Client: The target is a RelE/ParE family toxin from Bacillaceae, the toxin half of a type II toxin-antitoxin system. The sequence used may be only one domain.
Target sequence: MNKVFWSDSAEKKMLSFNSEYYMIKETRDYIAIVMKDIENYLLNPFISKRYIEEKGDHKGIARIVYRKFKVYYEKVDEEIIILAIKFPGEQ
The binder is an 87-residue minibinder.
Starting design: NKPLTEEEKNMTYEEAKESYQYKQTMHFLVSMPYEDWKKRGKPVKGKTLKQAEEHKNDAKKKMKRAKKAYEFVKKRYEKEQKKNGNQ

The predicted pose of the binder on its target:
Amino acid sequence: MNKVFWSDSAEKKMLSFNSEYYMIKETRDYIAIVMKDIENYLLNPFISKRYIEEKGDHKGIARIVYRKFKVYYEKVDEEIIILAIKFPGEQ
Amino acid sequence: NKPLTEEEKNMTYEEAKESYQYKQTMHFLVSMPYEDWKKRGKPVKGKTLKQAEEHKNDAKKKMKRAKKAYEFVKKRYEKEQKKNGNQ
Repeated sequence: MNKVFWSDSAEKKMLSFNSEYYMIKETRDYIAIVMKDIENYLLNPFISKRYIEEKGDHKGIARIVYRKFKVYYEKVDEEIIILAIKFPGEQ
Repeated sequence: NKPLTEEEKNMTYEEAKESYQYKQTMHFLVSMPYEDWKKRGKPVKGKTLKQAEEHKNDAKKKMKRAKKAYEFVKKRYEKEQKKNGNQ
């Protein structure tokens, strides 16, 4: 089974989210769950649709979409490295 | 509903664009616990469905407000660009 790693920038992006609606600890716990769900989605080729980005700063980079997150990654041998994340609604 | 404030009208194009983008992201991310509860059967610990829905609705309201401001500022910016010969 492939192993998923997060680049420092992608991890920092995910952990940067805060909201006025939920406490910081609640947000961090929830984001950790979302990160795990993204990993599992990436590892399941039967449910994740994989694309090569056609436009913008990530042109030519593989991506998936999970709950409107754009997840940019590369696969090298048995490893998947998440290079960047765009949150829902980001360009 | 309410007319835009002077503060909202006086934002630059980039400020209004970034504000709207942030509010879109906020609305989508705040809505995910509601979706988990309502559509995926996965309640968020420590929150009721009603609380999750209220948070989603409030974030949506703020997003729509930011969109209104952004569209106003964008229209002004584009009009100014045409006068100056820029795209």
Where do the two meet?

Consultant: On the target, at the loop from Phe17 to Tyr22, the helical stretch from Glu26 to Asp37, and a patch formed by Arg67, Lys68, Phe69 and the tail from Phe87 to Gln91. The binder covers this with helix 2 (contacts between residues 21 and 40), helix 3 (55 to 62) and the loop between them. The structures are computed, and every change in binding discussed here is a model's prediction, not an observation.

Client: The first candidate combines tyrosine 22 to histidine, valine 30 to tyrosine, arginine 40 to phenylalanine and alanine 59 to valine. In the binder, Tyr22 has no firm contact, Val30 and Ala59 lie against the target's Tyr21, Ala59 also hydrogen-bonds to it through its backbone, and Arg40 sits near the target's Arg67, positive beside positive. Would the set be a gain or a loss for binding?

Consultant: A large loss, by prediction. The model finds no reliable placement for this variant, so there are no new contacts to read and no single swap to blame. The starting design stays the running best.

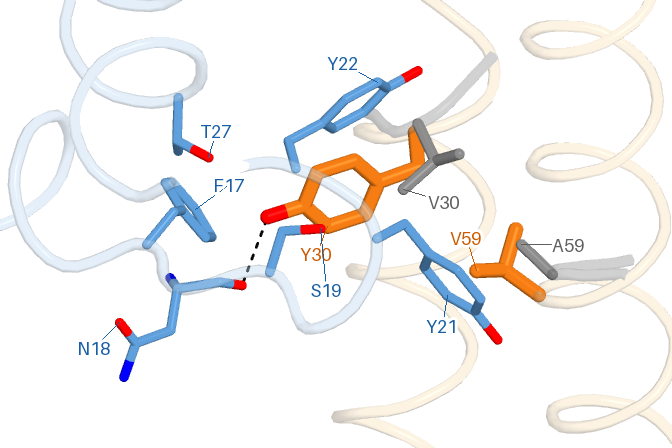
Valine 30 to tyrosine and alanine 59 to valine, old side chains gray and new ones orange, near the target's Tyr21, Tyr22 and Phe17 in blue. Here and below, any dashes link polar atoms that lie close in one sampled model; only those that persist from model to model count as bonds in the text.

Client: Next is histidine 55 to phenylalanine, alone. His55, on helix 3, rests against the target's Tyr21 and Tyr22. Does the swap improve complementarity?

Consultant: Yes, predicted binding improves. Phe55 touches the same two tyrosines, while binder Met32 loses a backbone hydrogen bond to the target's Arg67. A likely reason is that a non-polar aromatic ring suits two tyrosine rings better than the more polar histidine. Phe55 is carried forward in the new running best.

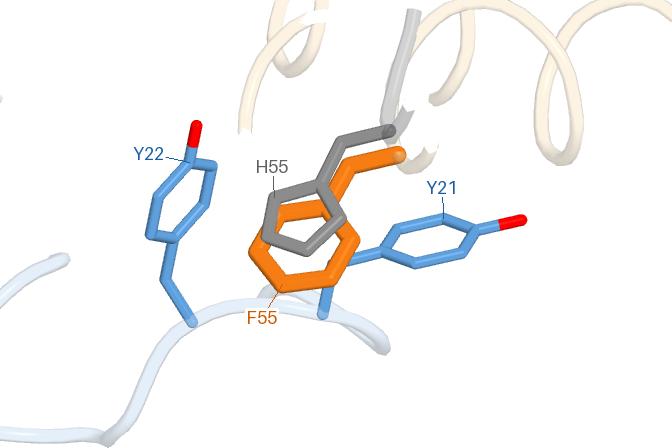
Histidine 55 to phenylalanine, beside the target's Tyr21 and Tyr22.

Client: On that background, take leucine 29 to phenylalanine, proline 33 to isoleucine, tryptophan 37 to histidine and valine 44 to isoleucine. Leu29 touches the target's Phe17, Phe69, Phe87 and Pro88; Pro33 touches its Tyr22 and Tyr30; loop residue Val44 touches Tyr22; Trp37 touches nothing firmly. Would you expect this to destabilise the complex?

Consultant: Yes, the complex is predicted to be less stable. Phe29 keeps the target's Phe17 and reaches Ile31, but loses Phe69, Phe87 and Pro88. Ile33 keeps both its tyrosines, Ile44 adds the target's Glu26, and His37 still has no firm contact. The lost non-polar contacts at 29 may matter, though the set can't isolate them. The running best is unchanged.

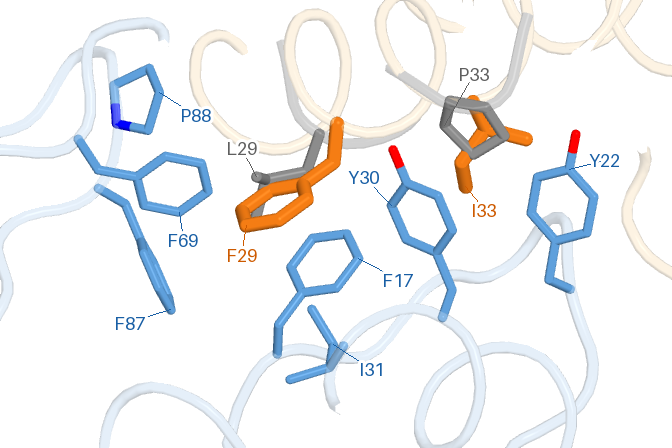
Leucine 29 to phenylalanine and proline 33 to isoleucine, near the target's Phe17, Tyr22, Tyr30, Phe69 and Phe87.

Client: Another candidate has leucine 29 to arginine, valine 30 to phenylalanine, phenylalanine 55 to tyrosine and alanine 59 to isoleucine. Leu29 sits among the target's Phe17, Phe69, Phe87 and Pro88, and the other three meet its Tyr21, with Phe55 also on Tyr22. Harmful or helpful?

Consultant: Harmful, and by a wide predicted margin. The variant has no dependable placement, so its contacts can't be compared. A charged arginine in Leu29's non-polar surroundings is a plausible cost, but three other swaps came with it. The running best stands.

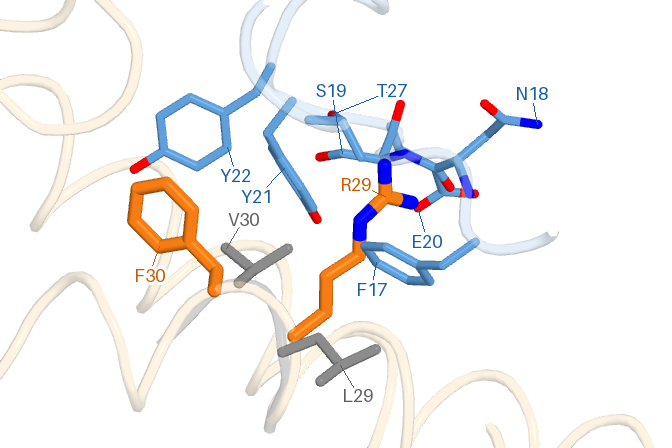
Leucine 29 to arginine and valine 30 to phenylalanine, laid onto the earlier design's pose, near the target's Phe17, Tyr21 and Tyr22.

Client: Now glutamine 21 to glutamate, proline 33 to glutamate, aspartate 36 to arginine and lysine 45 to glutamate. Gln21 touches the target's Glu90, and Pro33 its Tyr22 and Tyr30. Asp36 hydrogen-bonds to Tyr30 and pairs with Arg67, while Lys45 only grazes Glu26. Is the set tolerated without loss of affinity?

Consultant: No, a large loss of affinity is predicted. Arg36 still lies against the target's Tyr30, but the hydrogen bond and salt bridge are gone. Glu33 keeps its tyrosines yet sits near the target's Glu26, and binder Lys47 loses its salt bridge to that same residue. Glu21 does gain a hydrogen bond to the backbone of the target's Gln91. Charge is the likely problem, with positive now facing Arg67 and negative near Glu26. The running best stays.

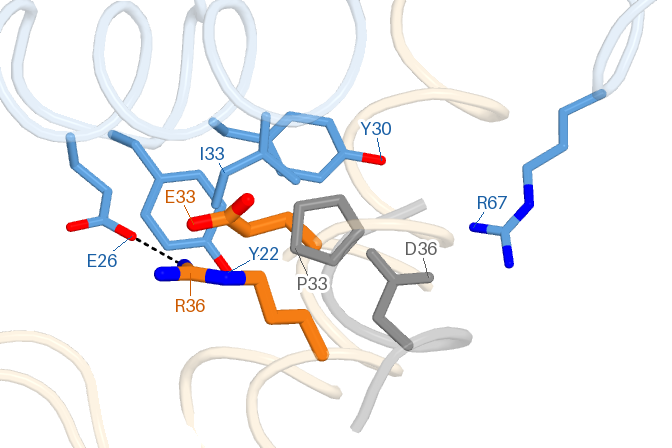
Proline 33 to glutamate and aspartate 36 to arginine, near the target's Tyr22, Glu26, Tyr30 and Arg67.

Client: Consider phenylalanine 28 to tyrosine, aspartate 36 to glutamate, arginine 40 to glutamate and phenylalanine 55 to tryptophan. Phe28 touches the target's Lys68, Pro88 and Gly89; Asp36 holds Tyr30 and Arg67; Arg40 sits near Arg67; Phe55 covers Tyr21 and Tyr22. A gain or a loss?

Consultant: A large predicted loss. Again the model can't place the variant with confidence, so the contacts offer no explanation and the four swaps can't be separated. The running best holds.

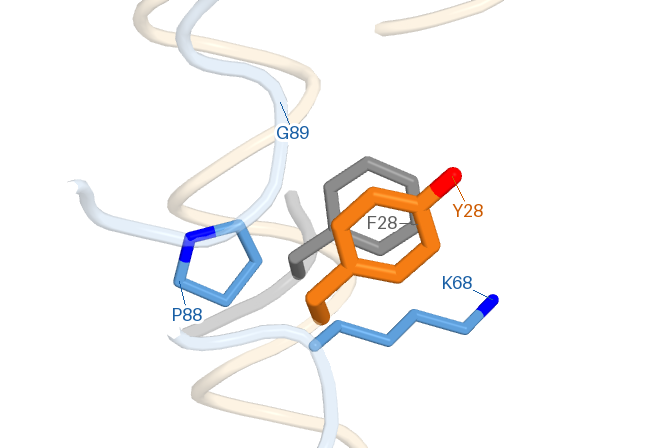
Phenylalanine 28 to tyrosine, near the target's Lys68, Pro88 and Gly89.

Client: Then phenylalanine 28 to valine, phenylalanine 55 to tryptophan, alanine 59 to serine and lysine 62 to asparagine. The first three start from the contacts already described, and Lys62 forms a salt bridge with the target's Glu20. Does this improve complementarity?

Consultant: No, predicted binding worsens. The whole binder shifts. Val28 touches the target's Arg67 and Pro88, Trp55 moves to its Met23, and Ser59 and Asn62 have no firm contact. Binder Leu29 loses Phe87 and Pro88, and Met32 loses Phe69, which outweighs new contacts from Gln21, Tyr22 and Thr25 if contacts are the cause. The running best is kept.

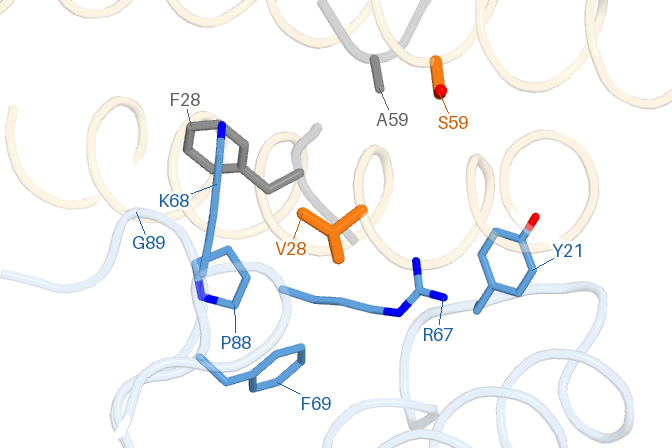
Phenylalanine 28 to valine and alanine 59 to serine, near the target's Tyr21, Arg67, Lys68 and Pro88.

Client: Proline 33 to isoleucine has appeared only in company. Alone, with Pro33 on the target's Tyr22 and Tyr30, would it destabilise the complex?

Consultant: Yes, that is the prediction. Ile33 touches the same two tyrosines, and binder Arg40 even gains a salt bridge to the target's Asp37. Against that, binder Leu29 loses Phe87 and Pro88. That loss may contribute, but the mixed contacts don't settle it. Pro33 stays in the running best.

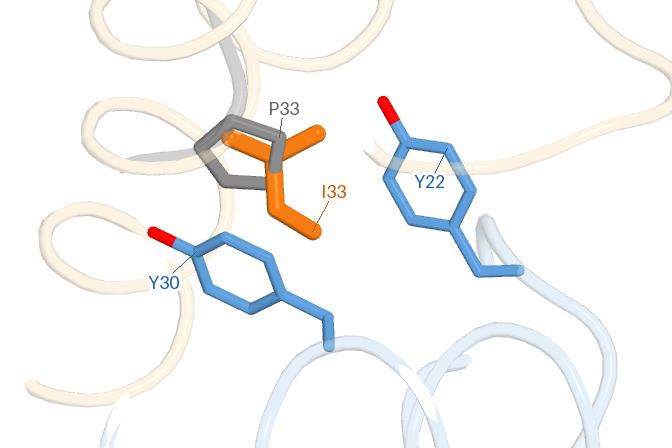
Proline 33 to isoleucine, near the target's Tyr22 and Tyr30.

Client: Methionine 26 to aspartate, also alone. Met26 lies against the target's Phe17, Ser19, Glu20 and Tyr21. Harmful or helpful?

Consultant: Harmful, with a large predicted drop. Asp26 gains hydrogen bonds to the target's Ser19 and to the backbone of Glu20, and binder Tyr22 gains one to the backbone of Asn18. But Asp26 also sits near Glu20's like charge, and binder Leu29 loses Phe87 and Pro88. Repulsion from Glu20 is a possible reason. Met26 stays in the running best.

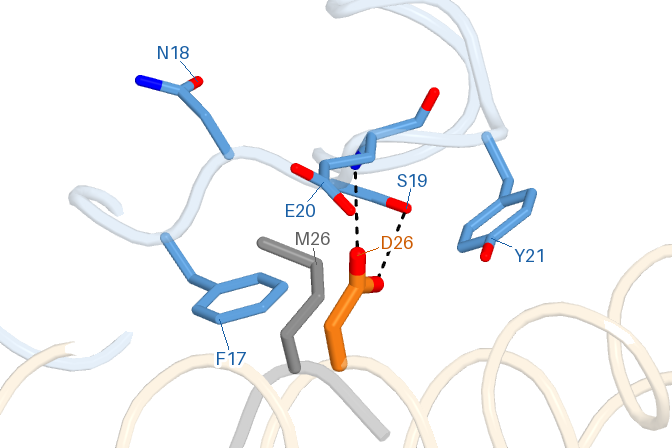
Methionine 26 to aspartate, near the target's Phe17, Asn18, Ser19, Glu20 and Tyr21.

Client: Lysine 45 to arginine, in the loop. Lys45 only grazes the target's Glu26. Tolerated without loss of affinity?

Consultant: Yes, with predicted affinity about the same. Arg45 grazes Glu26 just as lightly, and the positive charge is kept, so little changes. The running best isn't replaced.

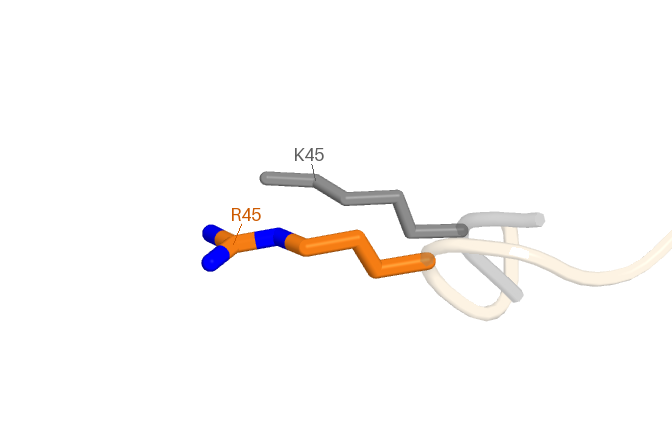
Lysine 45 to arginine, with no target residue close enough to be drawn.

Client: Lysine 23 to tyrosine, methionine 32 to aspartate, proline 33 to threonine and arginine 40 to leucine. Lys23 has no firm contact, Met32 touches the target's Tyr30, Arg67 and Phe69, and Pro33 and Arg40 sit as before. A gain or a loss?

Consultant: A large predicted loss. Tyr23 does gain contact and a hydrogen bond with the target's Glu20. But Asp32 only skims Tyr30 and Arg67 and loses Phe69, Thr33 keeps only Tyr22, and Leu40 has no firm contact. Binder Asp36 also loses its hydrogen bond to Tyr30. Putting a charge where Met32 met an aromatic ring is a likely cost, though not an isolated one. The running best remains.

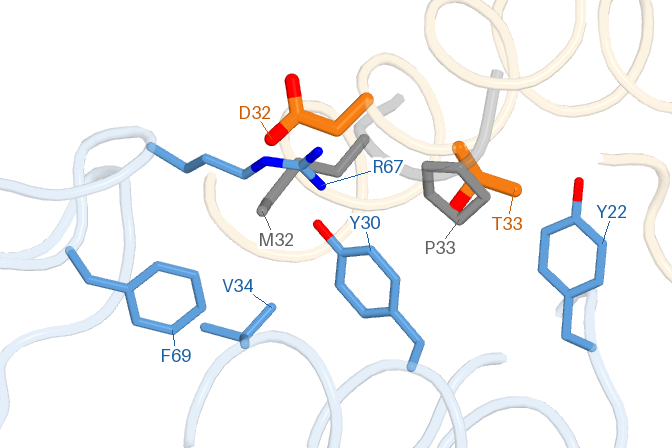
Methionine 32 to aspartate and proline 33 to threonine, near the target's Tyr22, Tyr30, Arg67 and Phe69.

Client: Now lysine 23 to histidine, methionine 26 to aspartate, phenylalanine 28 to valine and proline 33 to isoleucine, together. The old residues sit as already described. Does the set improve complementarity?

Consultant: Yes, predicted binding improves, even though Asp26 and Ile33 each lose when tried alone. Asp26 makes the same hydrogen bonds as before, Ile33 keeps its two tyrosines, Val28 retains only the target's Pro88, and His23 just reaches Glu20. Binder Tyr22 now touches Phe17 and hydrogen-bonds to the backbone of Asn18 and Glu20. Leu29 gives up Phe69, Phe87 and Pro88. The added polar contacts may help, but the contacts don't show why the combination succeeds. All four swaps join Phe55 in the new running best.

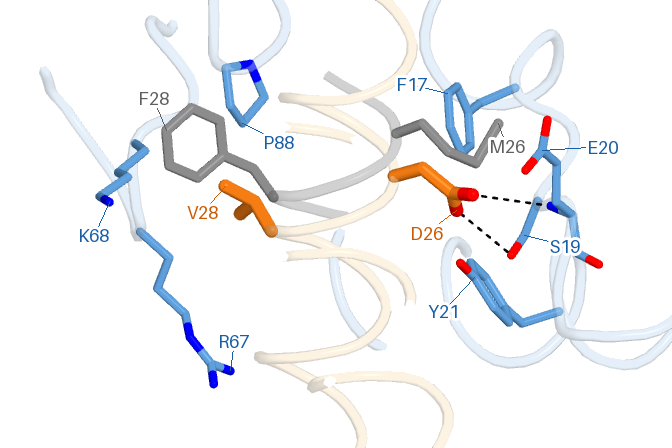
Methionine 26 to aspartate and phenylalanine 28 to valine, near the target's Phe17, Ser19, Glu20, Tyr21 and Pro88.

Client: From there, tyrosine 22 to arginine, threonine 25 to proline, arginine 40 to threonine and lysine 62 to arginine. Tyr22 has the contacts just given. Thr25 touches the target's Phe17 and Phe87 and hydrogen-bonds to the backbone of Pro88, Arg40 pairs with Asp37, and Lys62 with Glu20. Would this destabilise the complex?

Consultant: Yes, a less stable complex is predicted. Arg22 only brushes the target's Glu20, Pro25 keeps its two phenylalanines but not the hydrogen bond, and Thr40 has no firm contact. Arg62 keeps its salt bridge, and binder Glu35 gains one to Arg67. The lost polar contacts at 22, 25 and 40 are the likely cost, in unknown shares. The running best is unchanged.

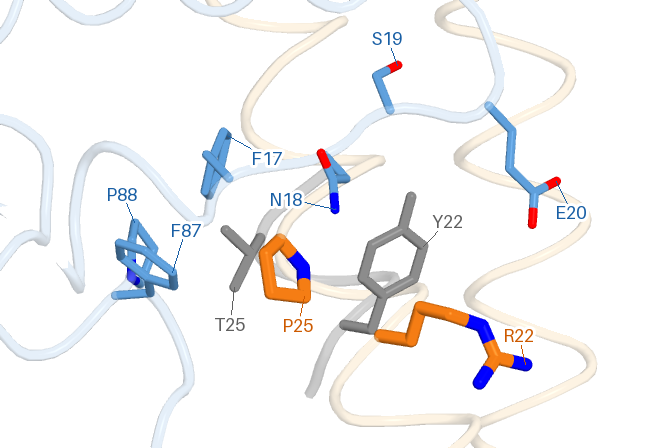
Threonine 25 to proline and tyrosine 22 to arginine, near the target's Phe17, Asn18, Glu20, Phe87 and Pro88.

Client: Aspartate 58 to tryptophan, alone on helix 3. Asp58 touches and hydrogen-bonds to the target's Tyr21. Harmful or helpful?

Consultant: Harmful, by prediction. Trp58 still lies against Tyr21 but makes no hydrogen bond to it. Replacing a small acid with a bulky, mostly non-polar side chain probably costs more than it returns. Asp58 stays in the running best.

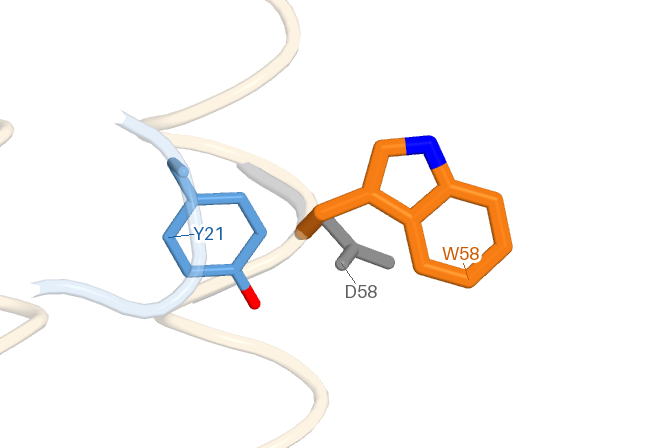
Aspartate 58 to tryptophan, beside the target's Tyr21.

Client: Aspartate 26 to glutamate. Asp26 touches the target's Phe17, Ser19 and Tyr21, and hydrogen-bonds to Ser19 and the backbone of Glu20. Is it tolerated?

Consultant: Yes, with predicted affinity roughly unchanged. Glu26 keeps every one of those contacts, and also the nearness to Glu20's like charge. The two acids share a charge and differ modestly in size, which fits the result. The running best keeps Asp26.

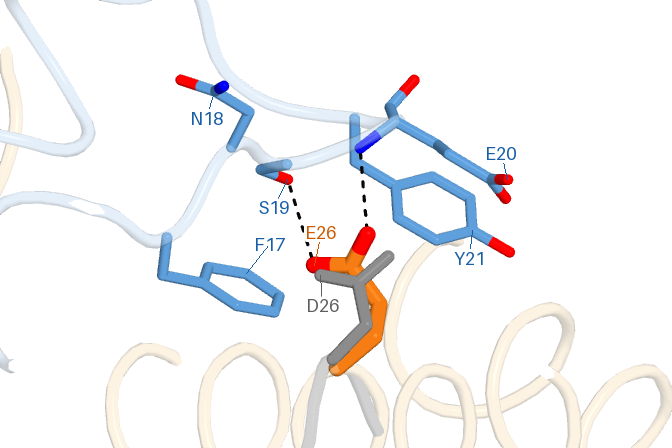
Aspartate 26 to glutamate, near the target's Phe17, Asn18, Ser19, Glu20 and Tyr21.

Client: Valine 44 to phenylalanine, in the loop, where Val44 touches the target's Tyr22. A gain or a loss?

Consultant: Neither one, as predicted. Phe44 keeps Tyr22 and adds the target's Glu26 and Tyr30, while the neighbouring Pro43 of the binder loses Tyr30. The larger side chain may partly take over its neighbour's contact. The running best stays.

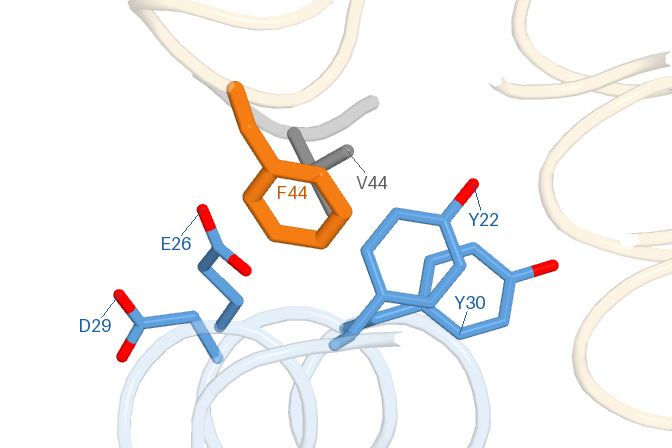
Valine 44 to phenylalanine, near the target's Tyr22, Glu26, Asp29 and Tyr30.

Client: Glutamine 21 to leucine, at the edge of the site, where Gln21 touches the target's Glu90. Does it improve complementarity?

Consultant: No, predicted binding worsens. Leu21 hardly meets Glu90. Elsewhere, binder Tyr22 loses Phe17 and its hydrogen bond to the backbone of Asn18, and Thr25 loses its own to the backbone of Pro88, while Val28 and Leu29 pick up a few non-polar contacts. A non-polar side chain is probably a poor partner for a charged glutamate. The running best keeps Gln21.

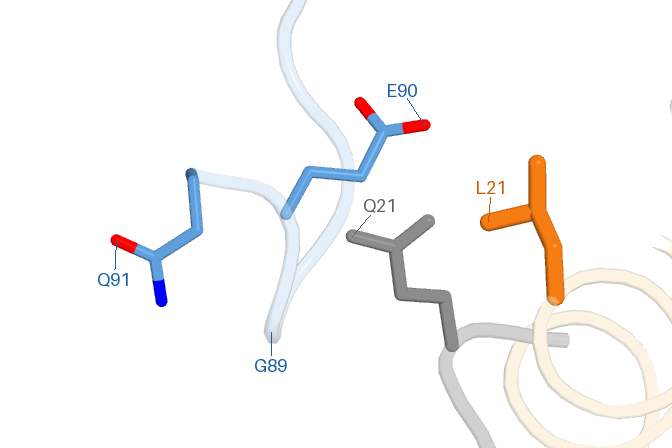
Glutamine 21 to leucine, near the target's Gly89, Glu90 and Gln91.

Client: Glutamate 35 to proline, arginine 40 to aspartate, proline 43 to alanine and lysine 62 to arginine. Glu35 grazes the target's Arg67, Arg40 pairs with Asp37, Pro43 touches Tyr30, and Lys62 pairs with Glu20. Would this destabilise the complex?

Consultant: Yes, and strongly, by prediction. The binder shifts; Pro35, Asp40 and Ala43 have no firm contact, and Arg62 touches the target's Tyr21 instead of pairing with Glu20. Asp26 also loses its hydrogen bond to Ser19. Reversing the charge at 40, which had paired with Asp37, is a plausible part of the cost, but the set can't prove it. The running best holds.

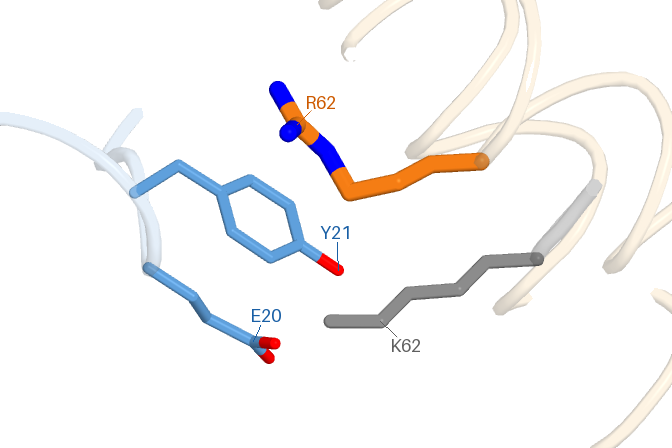
Lysine 62 to arginine, near the target's Glu20 and Tyr21.

Client: Lysine 62 to serine, alone, giving up the salt bridge with the target's Glu20. Harmful or helpful?

Consultant: Neither; it is predicted to be roughly neutral. Ser62 hydrogen-bonds to the target's Tyr21, while binder Asp58 loses its hydrogen bond to that residue. Thr25 gains a backbone-to-backbone hydrogen bond with Pro88. These exchanges may offset the lost salt bridge. The running best keeps Lys62.

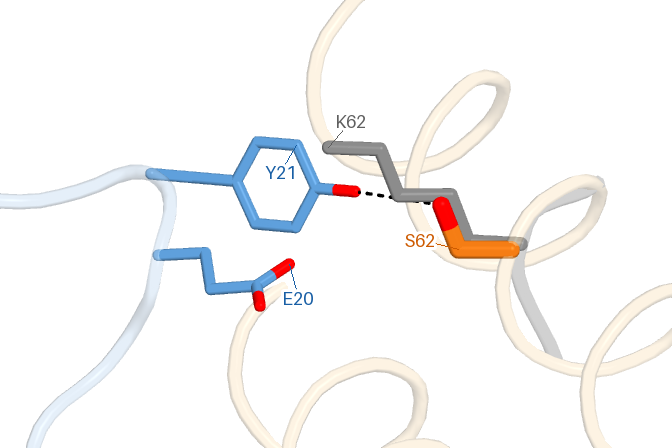
Lysine 62 to serine, near the target's Glu20 and Tyr21.

Client: Which design comes out on top?

Consultant: The one carrying histidine 55 to phenylalanine, lysine 23 to histidine, methionine 26 to aspartate, phenylalanine 28 to valine and proline 33 to isoleucine. It is predicted to bind far better than the starting design.
Final design: NKPLTEEEKNMTYEEAKESYQYHQTDHVLVSMIYEDWKKRGKPVKGKTLKQAEEFKNDAKKKMKRAKKAYEFVKKRYEKEQKKNGNQ

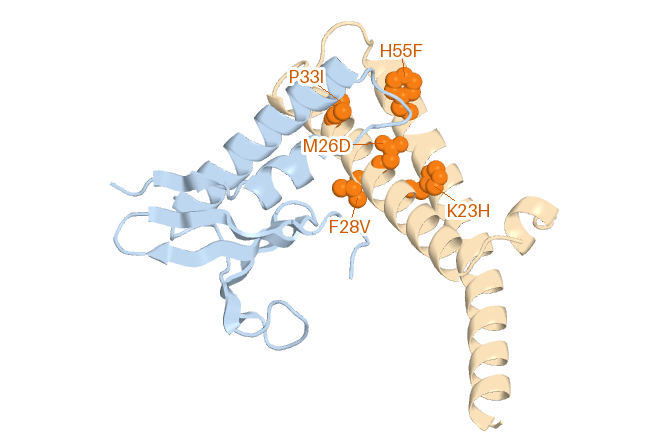
The whole final complex, target pale blue and binder pale orange, with the side chains that differ from the start as orange spheres.

Client: So what does this target want from a binder?

Consultant: The predictions favor a mostly non-polar helix 2 edged with well-placed polar groups, and an aromatic residue on helix 3. Position 55 is the clearest case: phenylalanine beats histidine against the target's Tyr21 and Tyr22, while tyrosine and tryptophan appear only in losing sets. Leucine at 29 and methionine at 32 serve the non-polar ground around Phe17, Tyr30 and Phe69, and their replacements also fall only in losing sets.

Among polar positions, glutamine at 21 and aspartate at 58 are each supported by a single-swap loss. Aspartate at 36, facing Tyr30 and Arg67, and arginine at 40, facing Asp37, look worth keeping, on grouped evidence only. An acid at 26, either aspartate or glutamate, suits the final background, yet aspartate there is a large loss in the earlier one. Isoleucine at 33 depends on its company in the same way, so such swaps deserve testing together as well as alone.

Positions 44, 45 and 62 tolerate the single swaps tried, so the salt bridge from 62 to Glu20 seems dispensable. What to avoid, as far as the predictions go, is charge in the non-polar centre, a positive group facing Arg67 in place of Asp36, and a non-polar side chain at 21.